Student: What is the starting design, and how does it sit on its target?

Target, the glycosyltransferase RFNG from a percomorph fish: GVLHRDKFLSVCCRWFCHVDDDNYVILPSLLKLLSSYHHSQDVYLGRPMMDRSVMVSVRFWFATGGAGFCISRGLALKMSPWASLGNFISTAEKIRLPDDCTIGYIIEALLEVTLTHTHLFHSHLENLQKLPTDTVLDQVTLSYGGFENTRNVVGLVGGFSLTEDPTRFKTVHCLLYPDTYWCPKLKGGHRH

Starting minibinder, 63 residues: MFIEKFKKAKVVNETKNGLTVYDLKGKLVVVDKRVGGIRIFDKDDDDDIDAASKLIKLDLEDD

Co-folded model of the target and the binder:
Amino acid sequence: GVLHRDKFLSVCCRWFCHVDDDNYVILPSLLKLLSSYHHSQDVYLGRPMMDRSVMVSVRFWFATGGAGFCISRGLALKMSPWASLGNFISTAEKIRLPDDCTIGYIIEALLEVTLTHTHLFHSHLENLQKLPTDTVLDQVTLSYGGFENTRNVVGLVGGFSLTEDPTRFKTVHCLLYPDTYWCPKLKGGHRH
Amino acid sequence: MFIEKFKKAKVVNETKNGLTVYDLKGKLVVVDKRVGGIRIFDKDDDDDIDAASKLIKLDLEDD
């Protein structure tokens, strides 16, 4: 079931993070961010969004799943009453909200642990073109969206056309890791 | 979307079921592409190494 994949109950890791399939994760930046917190404390990190459960009339902050989020070992252990095989599904059905909101409800409303707001995680709900280009490589996650009439991507320019790199993730990757075999030689060279 | 192999991070294991284990800055970073999961362990902690090994072993057995 849902609880058997990537669940904090089955393995006691220091940090558990979730990202969406449209995220690019900058692992060194993630590790740098996590080093500012202690894994044994109650830590919930992400890009904040507020929601309200109509079924329980509660307003709470949650880490939007489209930006990715992280949970410490200490917090994950406290979530176990609601994260077991059937209890998470039962909670999600009770409040009638998506999984990221359900996680936020458990953490903020039930456990009374406050989301640590971080703007280093990004989703396609933001205007990614407005992210200052000199800060892109310092972010923890990036995203993309908007394919029909307007592209919602980071504003970096590199050795790839928009046709070759419609998400701009190839450009980001090659700036971080220029020795990657499929990256063009950007400095002093021409694309092949 | 997950980081491909790169020179500054050593891939220490890959399973056929989609787990990739990176050795980066003293951490083992286990990435599960199937669900977008990232689990982080400390290489210098024996309990963390045991937990990471158990995770990898369970995935290999779950062919």
């Amino acid at each position: 079931g849902v609880l058997h994949r990537d669940k904090f109950l089955s393995v006691c890791c220091r940090w558990f993070c979730h990202v969406d399939d449209d995220n690019y994760v900058i692992l060194p930046s993630l590790l740098k961010l996590l080093s500012s917190y202690h894994h044994s404390q109650d830590v919930y990190l992400g890009r904040p969004m507020m929601d309200r459960s109509v079924m329980v009339s509660v307003r709470f902050w949650f880490a939007t799943g489209g930006a990715g989020f992280c949970i410490s070992r200490g917090l994950a252990l406290k979530m176990s009453p609601w994260a077991s095989l059937g209890n998470f599904i039962s909670t999600a059905e009770k409040i009638r909200l998506p999984d990221d909101c359900t996680i936020g409800y458990i953490i903020e409303a039930l456990l009374e642990v406050t989301l640590t707001h971080t703007h280093l995680f990004h989703s396609h709900l933001e205007n990614l073109q407005k992210l200052p280009t000199d800060t892109v490589l310092d972010q923890v996650t990036l995203s993309y969206g908007g394919f029909e009439n307007t592209r919602n991507v980071v504003g970096l320019v590199g050795g790839f056309s928009l046709t070759e790199d419609p998400t701009r993730f190839k450009t980001v990757h090659c700036l971080l890791y220029p020795d990657t075999y499929w990256c063009p030689k950007l400095k002093g060279g021409h694309r092949h | 979307m997950f980081i491909e192999k790169f020179k500054k991070a050593k891939v220490v294991n890959e399973t056929k079921n989609g787990l990739t284990v990176y050795d980066l800055k003293g951490k083992l970073v286990v990435v599960d592409k199937r669900v977008g999961g990232i689990r982080i362990f400390d290489k210098d902690d024996d309990d963390d190494i045991d937990a990471a090994s158990k995770l990898i072993k369970l995935d290999l057995e779950d062919d």

Tutor: Every structure and change in binding here comes from computation, not from the bench. The binder's fourth strand pairs with the target's backbone from Arg14 to Val19. Its neighbouring strands cover the target's Leu27 and Leu31, its N-terminal loop reaches the target's Asp21 and Tyr177, and its aspartates meet the target's Arg14 and Arg73. This design is our first baseline.

Student: The first step is Tyr22→Phe/Leu24→Ala. Both binder residues touch the target's Leu27, and Leu24 also covers Pro28 and Leu31. What does this do to predicted affinity?

Tutor: It reduces it sharply. Phe22 keeps its contact, but Ala24 only grazes the target's Leu31. Uncovering that hydrophobic patch is the likely cost, though the edits are not separated.

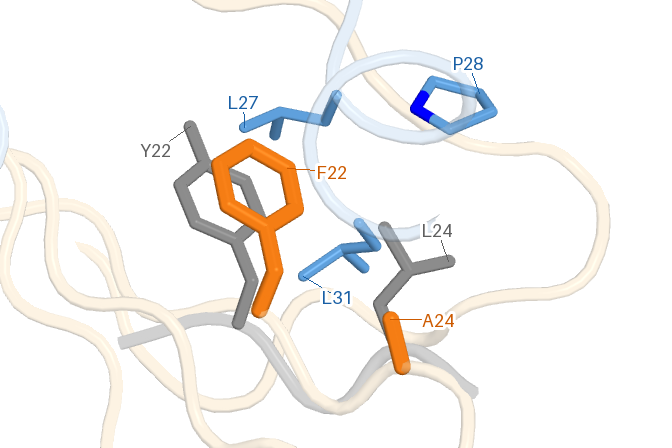
Tyr22→Phe/Leu24→Ala by the target's Leu27, Pro28 and Leu31, with old side chains gray, new ones orange and target residues blue. Dashes in these pictures mark polar contacts in a single prediction; only those that persist from model to model count as bonds in the text.

Student: Next is Phe6→His/Lys27→Phe/Gly37→Ala. On the target, Phe6 touches Tyr177, Lys27 lies on Leu31 near Arg14, and Gly37 skims Asp6 and Cys17. Does the variant lose predicted affinity?

Tutor: No, it gains, and becomes the baseline. His6 and Phe27 keep the packing, while Ala37 meets the target's Phe16. Removing a positive charge near the target's Arg14 may help, as may the added methyl group.

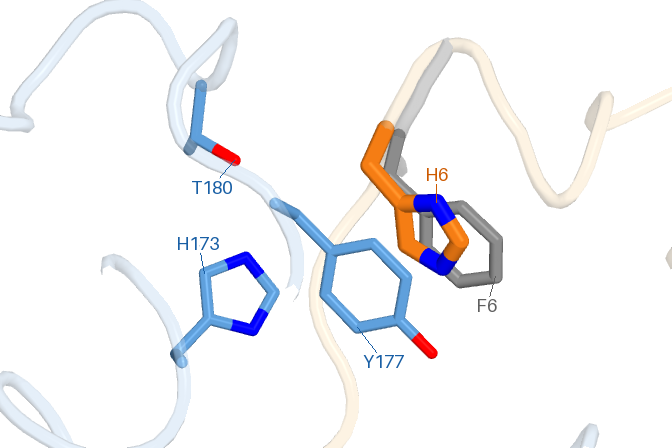
Phe6→His beside the target's His173, Tyr177 and Thr180.

Student: In Phe27→Leu/Ile38→Leu/Leu55→Phe, the old residues touch the target's Leu31, its Val25 and Leu30, and its Val11, respectively. Would modelled binding be weaker or stronger?

Tutor: Probably neither, so the baseline stays. Leu27 still covers the target's Leu31, Leu38 shifts to Val19, and Phe55 adds Lys7. These hydrophobic swaps seem interchangeable.

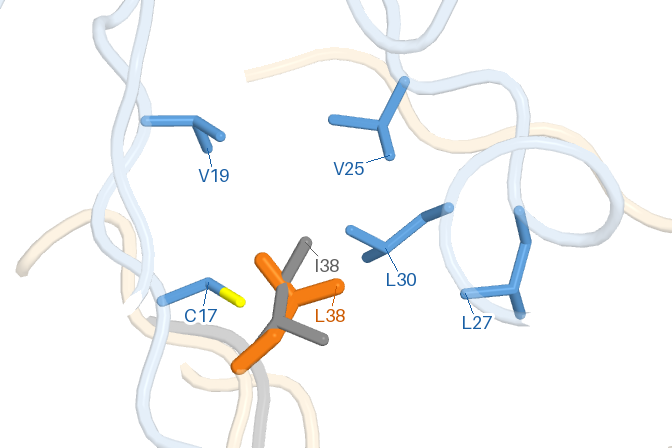
Ile38→Leu among the target's Cys17, Val19, Val25, Leu27 and Leu30.

Student: Now Ile3→Val/His6→Val/Asp48→Tyr. Ile3 touches the target's Val25 and Leu27, His6 its Tyr177, and Asp48 forms salt bridges with its Arg14 and Arg73. How well is this expected to bind?

Tutor: Less well than before. Both valines keep their contacts. Tyr48 lies against the target's Cys12 and both arginines, hydrogen bonding to Arg73, but the salt bridges are gone. That may be part of the cost.

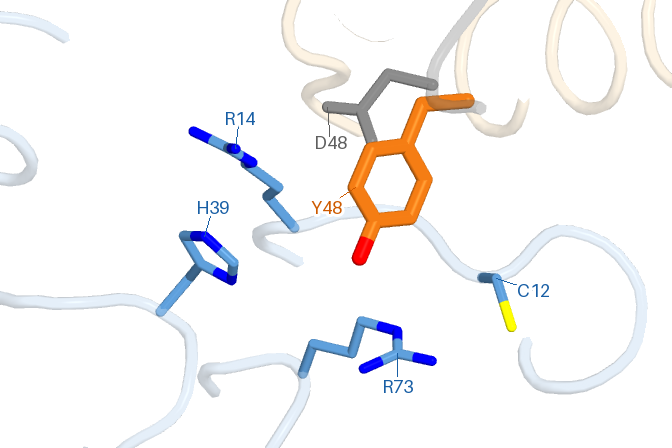
Asp48→Tyr near the target's Cys12, Arg14, His39 and Arg73.

Student: Ala9 has no lasting contact with the target. Following Ala9→Ile, how does the model compare with the baseline?

Tutor: It is predicted to bind better, and is carried forward. Ile9 reaches the target's Tyr177, so a longer hydrophobic side chain apparently covers surface that alanine cannot.

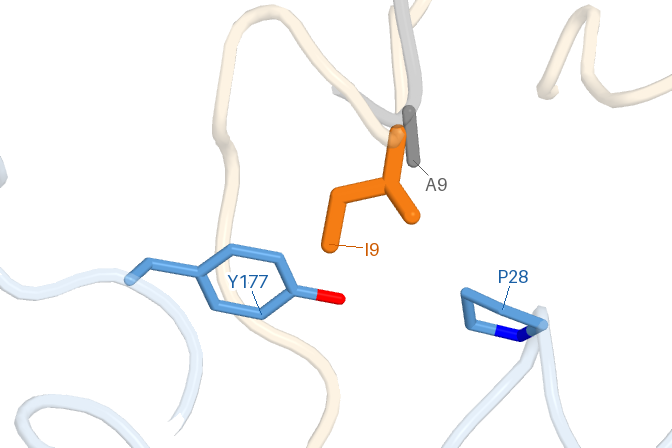
Ala9→Ile by the target's Pro28 and Tyr177.

Student: Met1 rests on the target's Val19 and Val25, with a backbone hydrogen bond to Asp21. Is computed binding lower or higher after Met1→Phe?

Tutor: Essentially the same. Phe1 keeps all that and also lies against the target's Asp21 and Asn23, polar partners that probably offer a ring little.

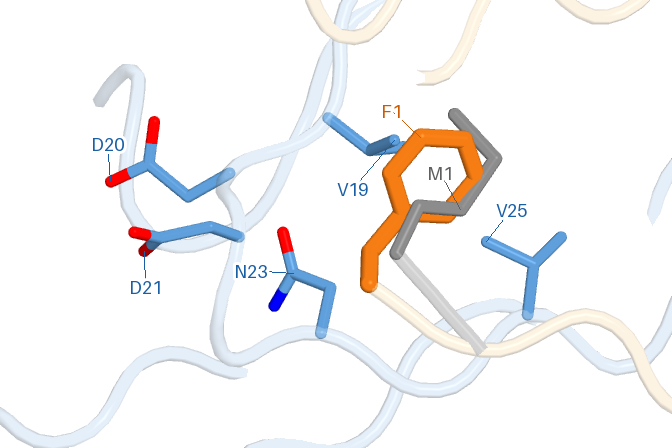
Met1→Phe near the target's Val19, Asp20, Asp21, Asn23 and Val25.

Student: Take Phe2→Lys/Phe41→Leu/Asp48→Glu. Phe2 touches the target's Asp22, Tyr24 and Phe169, Phe41 its Val11 and Cys13, and Asp48 the two arginines. What happens to predicted affinity?

Tutor: It falls. Lys2 loses the target's Asp22 and Leu41 loses Val11, while Glu48 keeps both salt bridges. The contacts change too little to single out a cause.

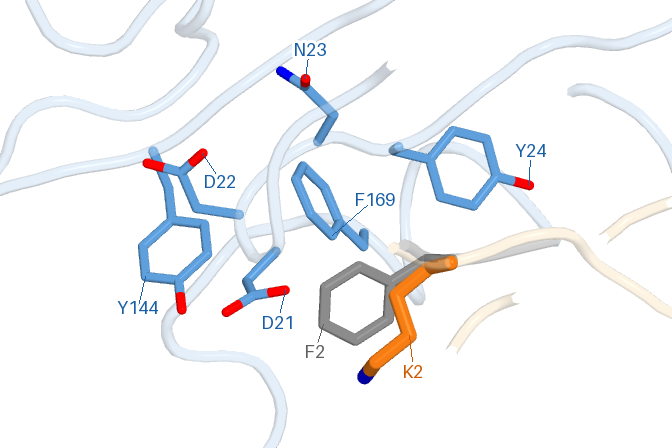
Phe2→Lys with the target's Asp21 to Tyr24, Tyr144 and Phe169.

Student: In Glu4→Ser/Lys8→Asp, Glu4 lies against the target's His173 and Trp182, and Lys8 against its Tyr177. Is affinity lost in the model?

Tutor: No, the prediction improves, making this the baseline. Ser4 hydrogen bonds to the target's Tyr24 and His173 and touches Tyr177, which Asp8 only brushes. A small, uncharged residue may suit this aromatic corner better than glutamate, though Asp8 could contribute.

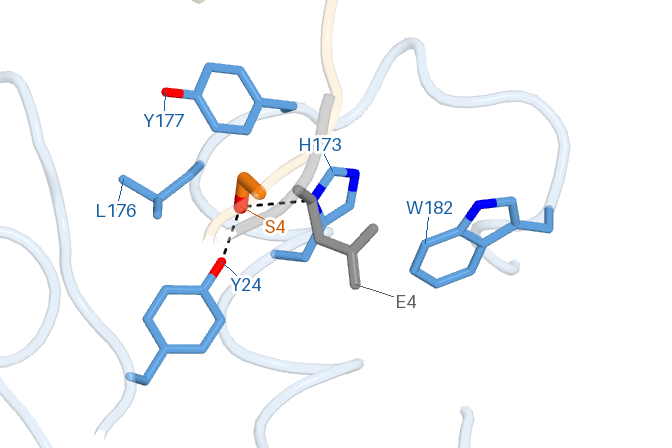
Glu4→Ser among the target's Tyr24, His173, Leu176, Tyr177 and Trp182.

Student: Ile9 now touches the target's Pro28 and Tyr177, and Ile38 its Val25 and Leu30. Would Ile9→Leu/Ile38→Leu be predicted to bind more weakly or more strongly?

Tutor: Roughly equally. Leu9 keeps both partners, and Leu38 moves to the target's Cys17 and Val19. Hydrophobic bulk seems to matter more than branching.

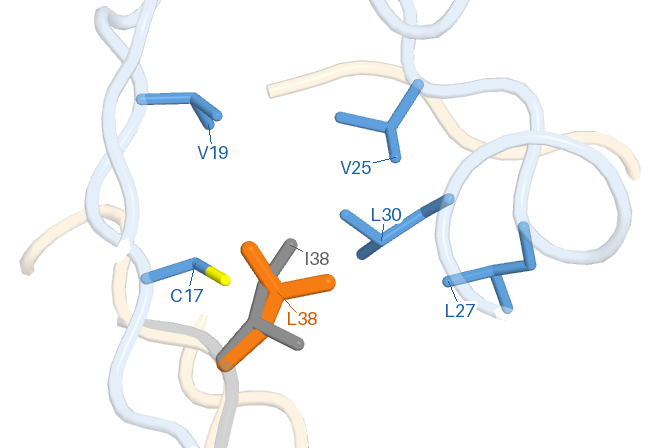
Ile38→Leu with the target's Cys17, Val19, Val25, Leu27 and Leu30.

Student: Next, Ile3→Val/Ile40→Pro. Ile3 touches the target's Leu27. Ile40 covers its Trp15 and Leu31 and makes backbone hydrogen bonds with Arg14 and Trp15. How well should the model bind now?

Tutor: Probably far less well, and no reliable bound arrangement emerges. Proline lacks an amide hydrogen and bends strands, so broken pairing is a likely explanation, though Val3 is not tested alone.

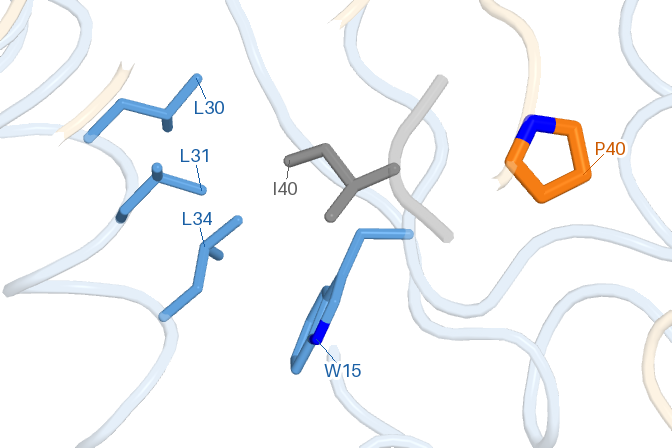
Ile40→Pro, laid onto the earlier design's pose, by the target's Trp15, Leu30, Leu31 and Leu34.

Student: How does Ile38→Leu alone, at the position facing the target's Val25 and Leu30, compare with the baseline?

Tutor: It is predicted to bind comparably. Leu38 again turns to the target's Cys17 and Val19 and keeps its backbone bond to Cys17, apparently trading one hydrophobic contact for another.

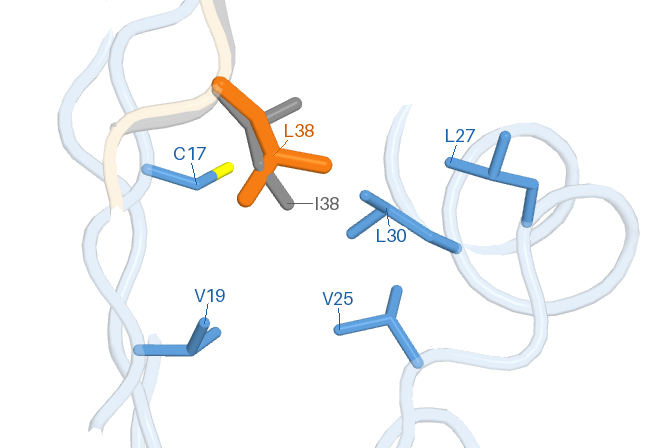
Ile38→Leu alone, amid the target's Cys17, Val19, Val25, Leu27 and Leu30.

Student: Consider Phe2→Val/Arg39→Ala. Phe2 touches the target's Tyr24 and Phe169. Arg39 touches its Cys13 and Phe16 and hydrogen bonds to its Asp6 backbone. Is expected binding lower or higher?

Tutor: Neither. Val2 keeps both partners, plus backbone bonds to the target's Asn23 and Val25. Ala39 holds on to Cys13, and the target's Phe8 settles against it and nearby binder residues, perhaps compensating.

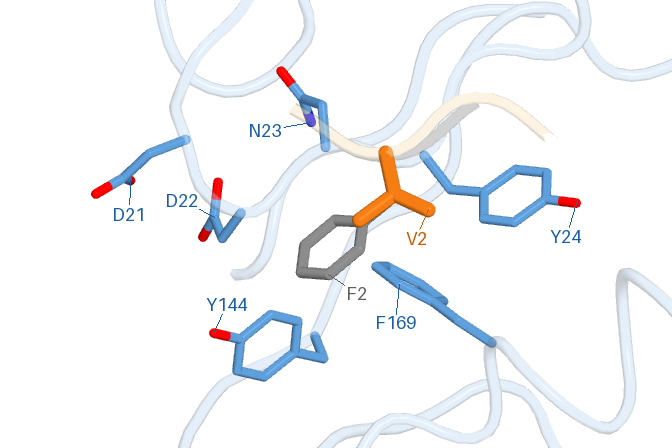
Phe2→Val with the target's Asp21 to Tyr24, Tyr144 and Phe169.

Student: Then Val29→Tyr/Gly36→Pro/Asp48→Phe. Val29 touches the target's Leu31, Gly36 pairs with its Val19 backbone, and Asp48 bridges the arginines. What is the effect on predicted affinity?

Tutor: A large drop. Tyr29 shifts to the target's Leu27, and Phe48 has no stable contact. Pro36 touches the target's His18 and keeps the Val19 bond, but the binder's Val35 loses its bond to His18. Lost salt bridges and a strained strand could both contribute.

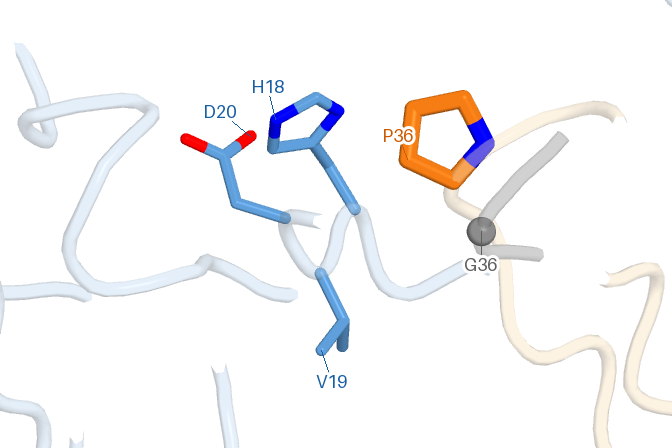
Gly36→Pro beside the target's His18, Val19 and Asp20.

Student: In Phe2→Lys/Glu14→Lys/Arg39→Met, Phe2 and Arg39 start with the contacts just described, and Glu14 has no steady partner. Does predicted affinity suffer?

Tutor: No, it is preserved. Lys2 keeps the contacts of Phe2, Lys14 stays free, and Met39 still covers the target's Cys13 and Phe16. This suggests the earlier loss involving Lys2 owes more to Leu41 or Glu48, although the baseline has since changed.

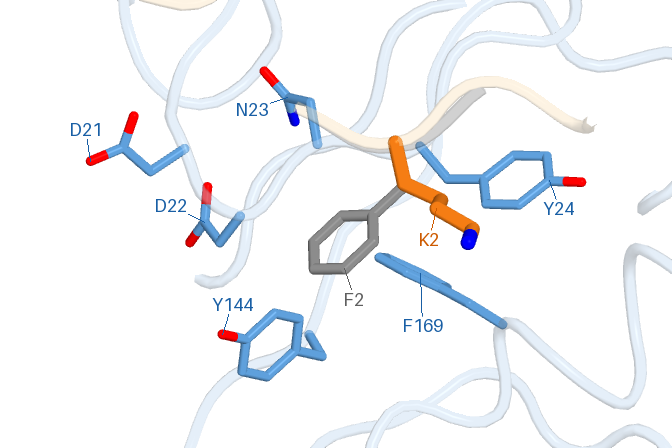
Phe2→Lys near the target's Asp21 to Tyr24, Tyr144 and Phe169.

Student: Ser4 hydrogen bonds to the target's Tyr24 and His173. Would Ser4→Ala weaken or strengthen modelled binding?

Tutor: Probably neither. Ala4 loses both bonds and still touches the target's Tyr177. Small size, or the absence of charge, seems to count for more than the hydroxyl.

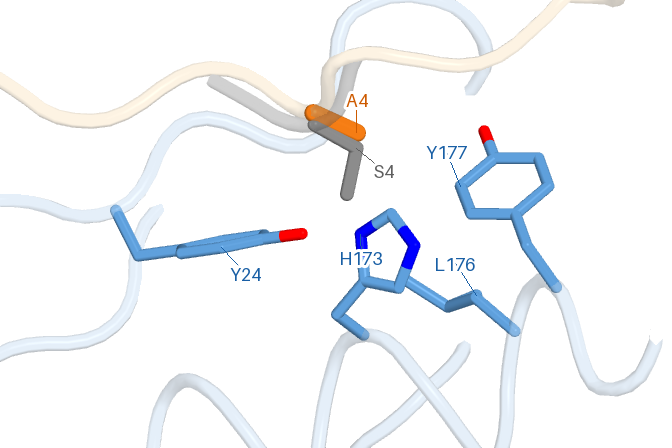
Ser4→Ala by the target's Tyr24, His173, Leu176 and Tyr177.

Student: Val29 touches the target's Leu31, and Leu55 now has no regular partner. After Val29→Thr/Leu55→Val, how good is predicted binding?

Tutor: About as good as before. Thr29 only skims the target's Leu27 and Leu31, while Val55 finds its Leu9. Either both changes are minor or they offset each other.

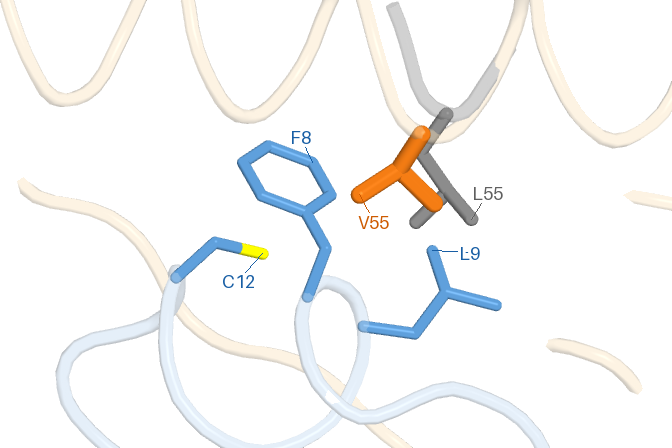
Leu55→Val near the target's Phe8, Leu9 and Cys12.

Student: Ile9 lies on the target's Pro28 and Tyr177, and Ala37 on its Phe16. How does Ile9→Phe/Ala37→Asp compare with the baseline?

Tutor: Predicted binding is similar. Both new residues keep those contacts, and Asp37 adds a hydrogen bond to the target's His18, which may only repay the cost of shedding water.

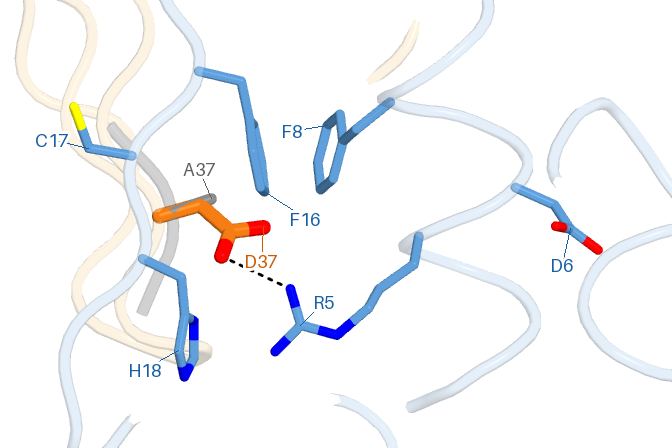
Ala37→Asp among the target's Arg5, Asp6, Phe8, Phe16, Cys17 and His18.

Student: Now Ser4→Ala/His6→Glu/Val35→Ile. Ser4 has its two hydrogen bonds, His6 touches the target's Tyr177 and hydrogen bonds to its Asp179, and Val35's backbone bonds to its His18. Is computed binding lower or higher?

Tutor: Lower. Ala4 again keeps only the target's Tyr177, Ile35 retains its bond and adds Arg5, and Glu6 loses steady contact. Since Ala4 alone is tolerated, repulsion between Glu6 and the target's Asp179 is plausible, though Ile35 is not cleared.

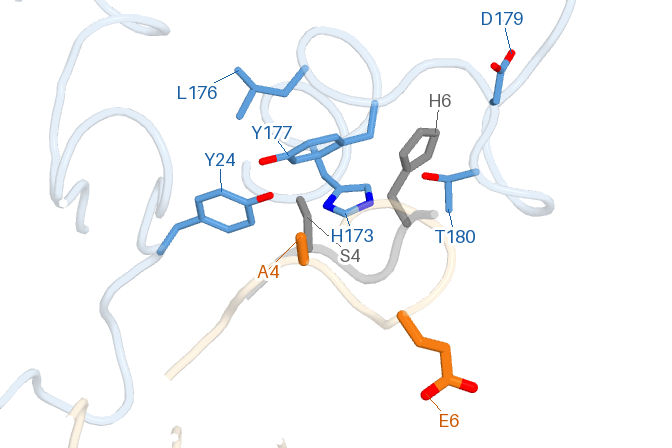
Ser4→Ala/His6→Glu with the target's Tyr24, His173, Leu176, Tyr177, Asp179 and Thr180.

Student: Which design is best overall?

Tutor: The one carrying Glu4→Ser/Phe6→His/Lys8→Asp/Ala9→Ile/Lys27→Phe/Gly37→Ala. It is predicted to bind far better than the start, with a confidently modelled interface.

Final design: MFISKHKDIKVVNETKNGLTVYDLKGFLVVVDKRVGAIRIFDKDDDDDIDAASKLIKLDLEDD

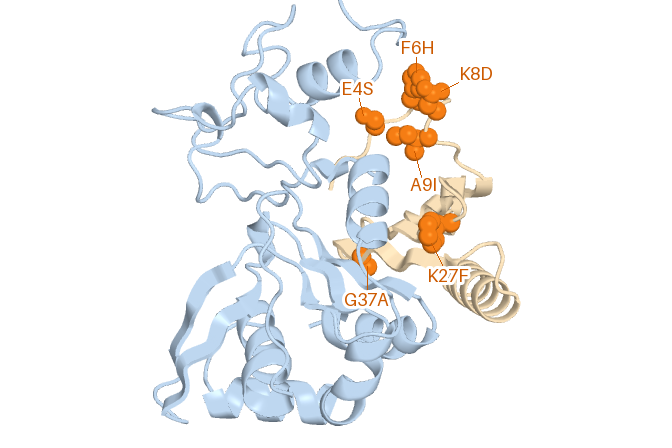
The final complex, with the target pale blue, the binder pale orange and side chains that differ from the start as orange spheres.

Student: So what does this target want from a binder?

Tutor: The predictions favor intact backbone pairing, from binder positions 36, 38 and 40 to the target's Arg14 to Val19 stretch, and from positions 1 and 2 to its Asp21, Asn23 and Val25. They favor hydrophobic side chains at 24, 27, 38 and 40 over the target's patch around Leu27, Leu30 and Leu31, and a sizeable one at 9 against Tyr177, the only gain traced to a single edit. Position 4 suits a small, uncharged residue, and histidine at 6 fits beside the target's Asp179. Aspartates at 42, 45 and 48 complement the target's arginines, and every variant replacing Asp48 fares worse, though always alongside other edits.

Binder positions 1, 2 and 39 accept varied side chains. Judging from combined edits, the predictions argue against proline in the pairing strand, shrinking Leu24, an acid at 6 and a positive charge near the target's Arg14.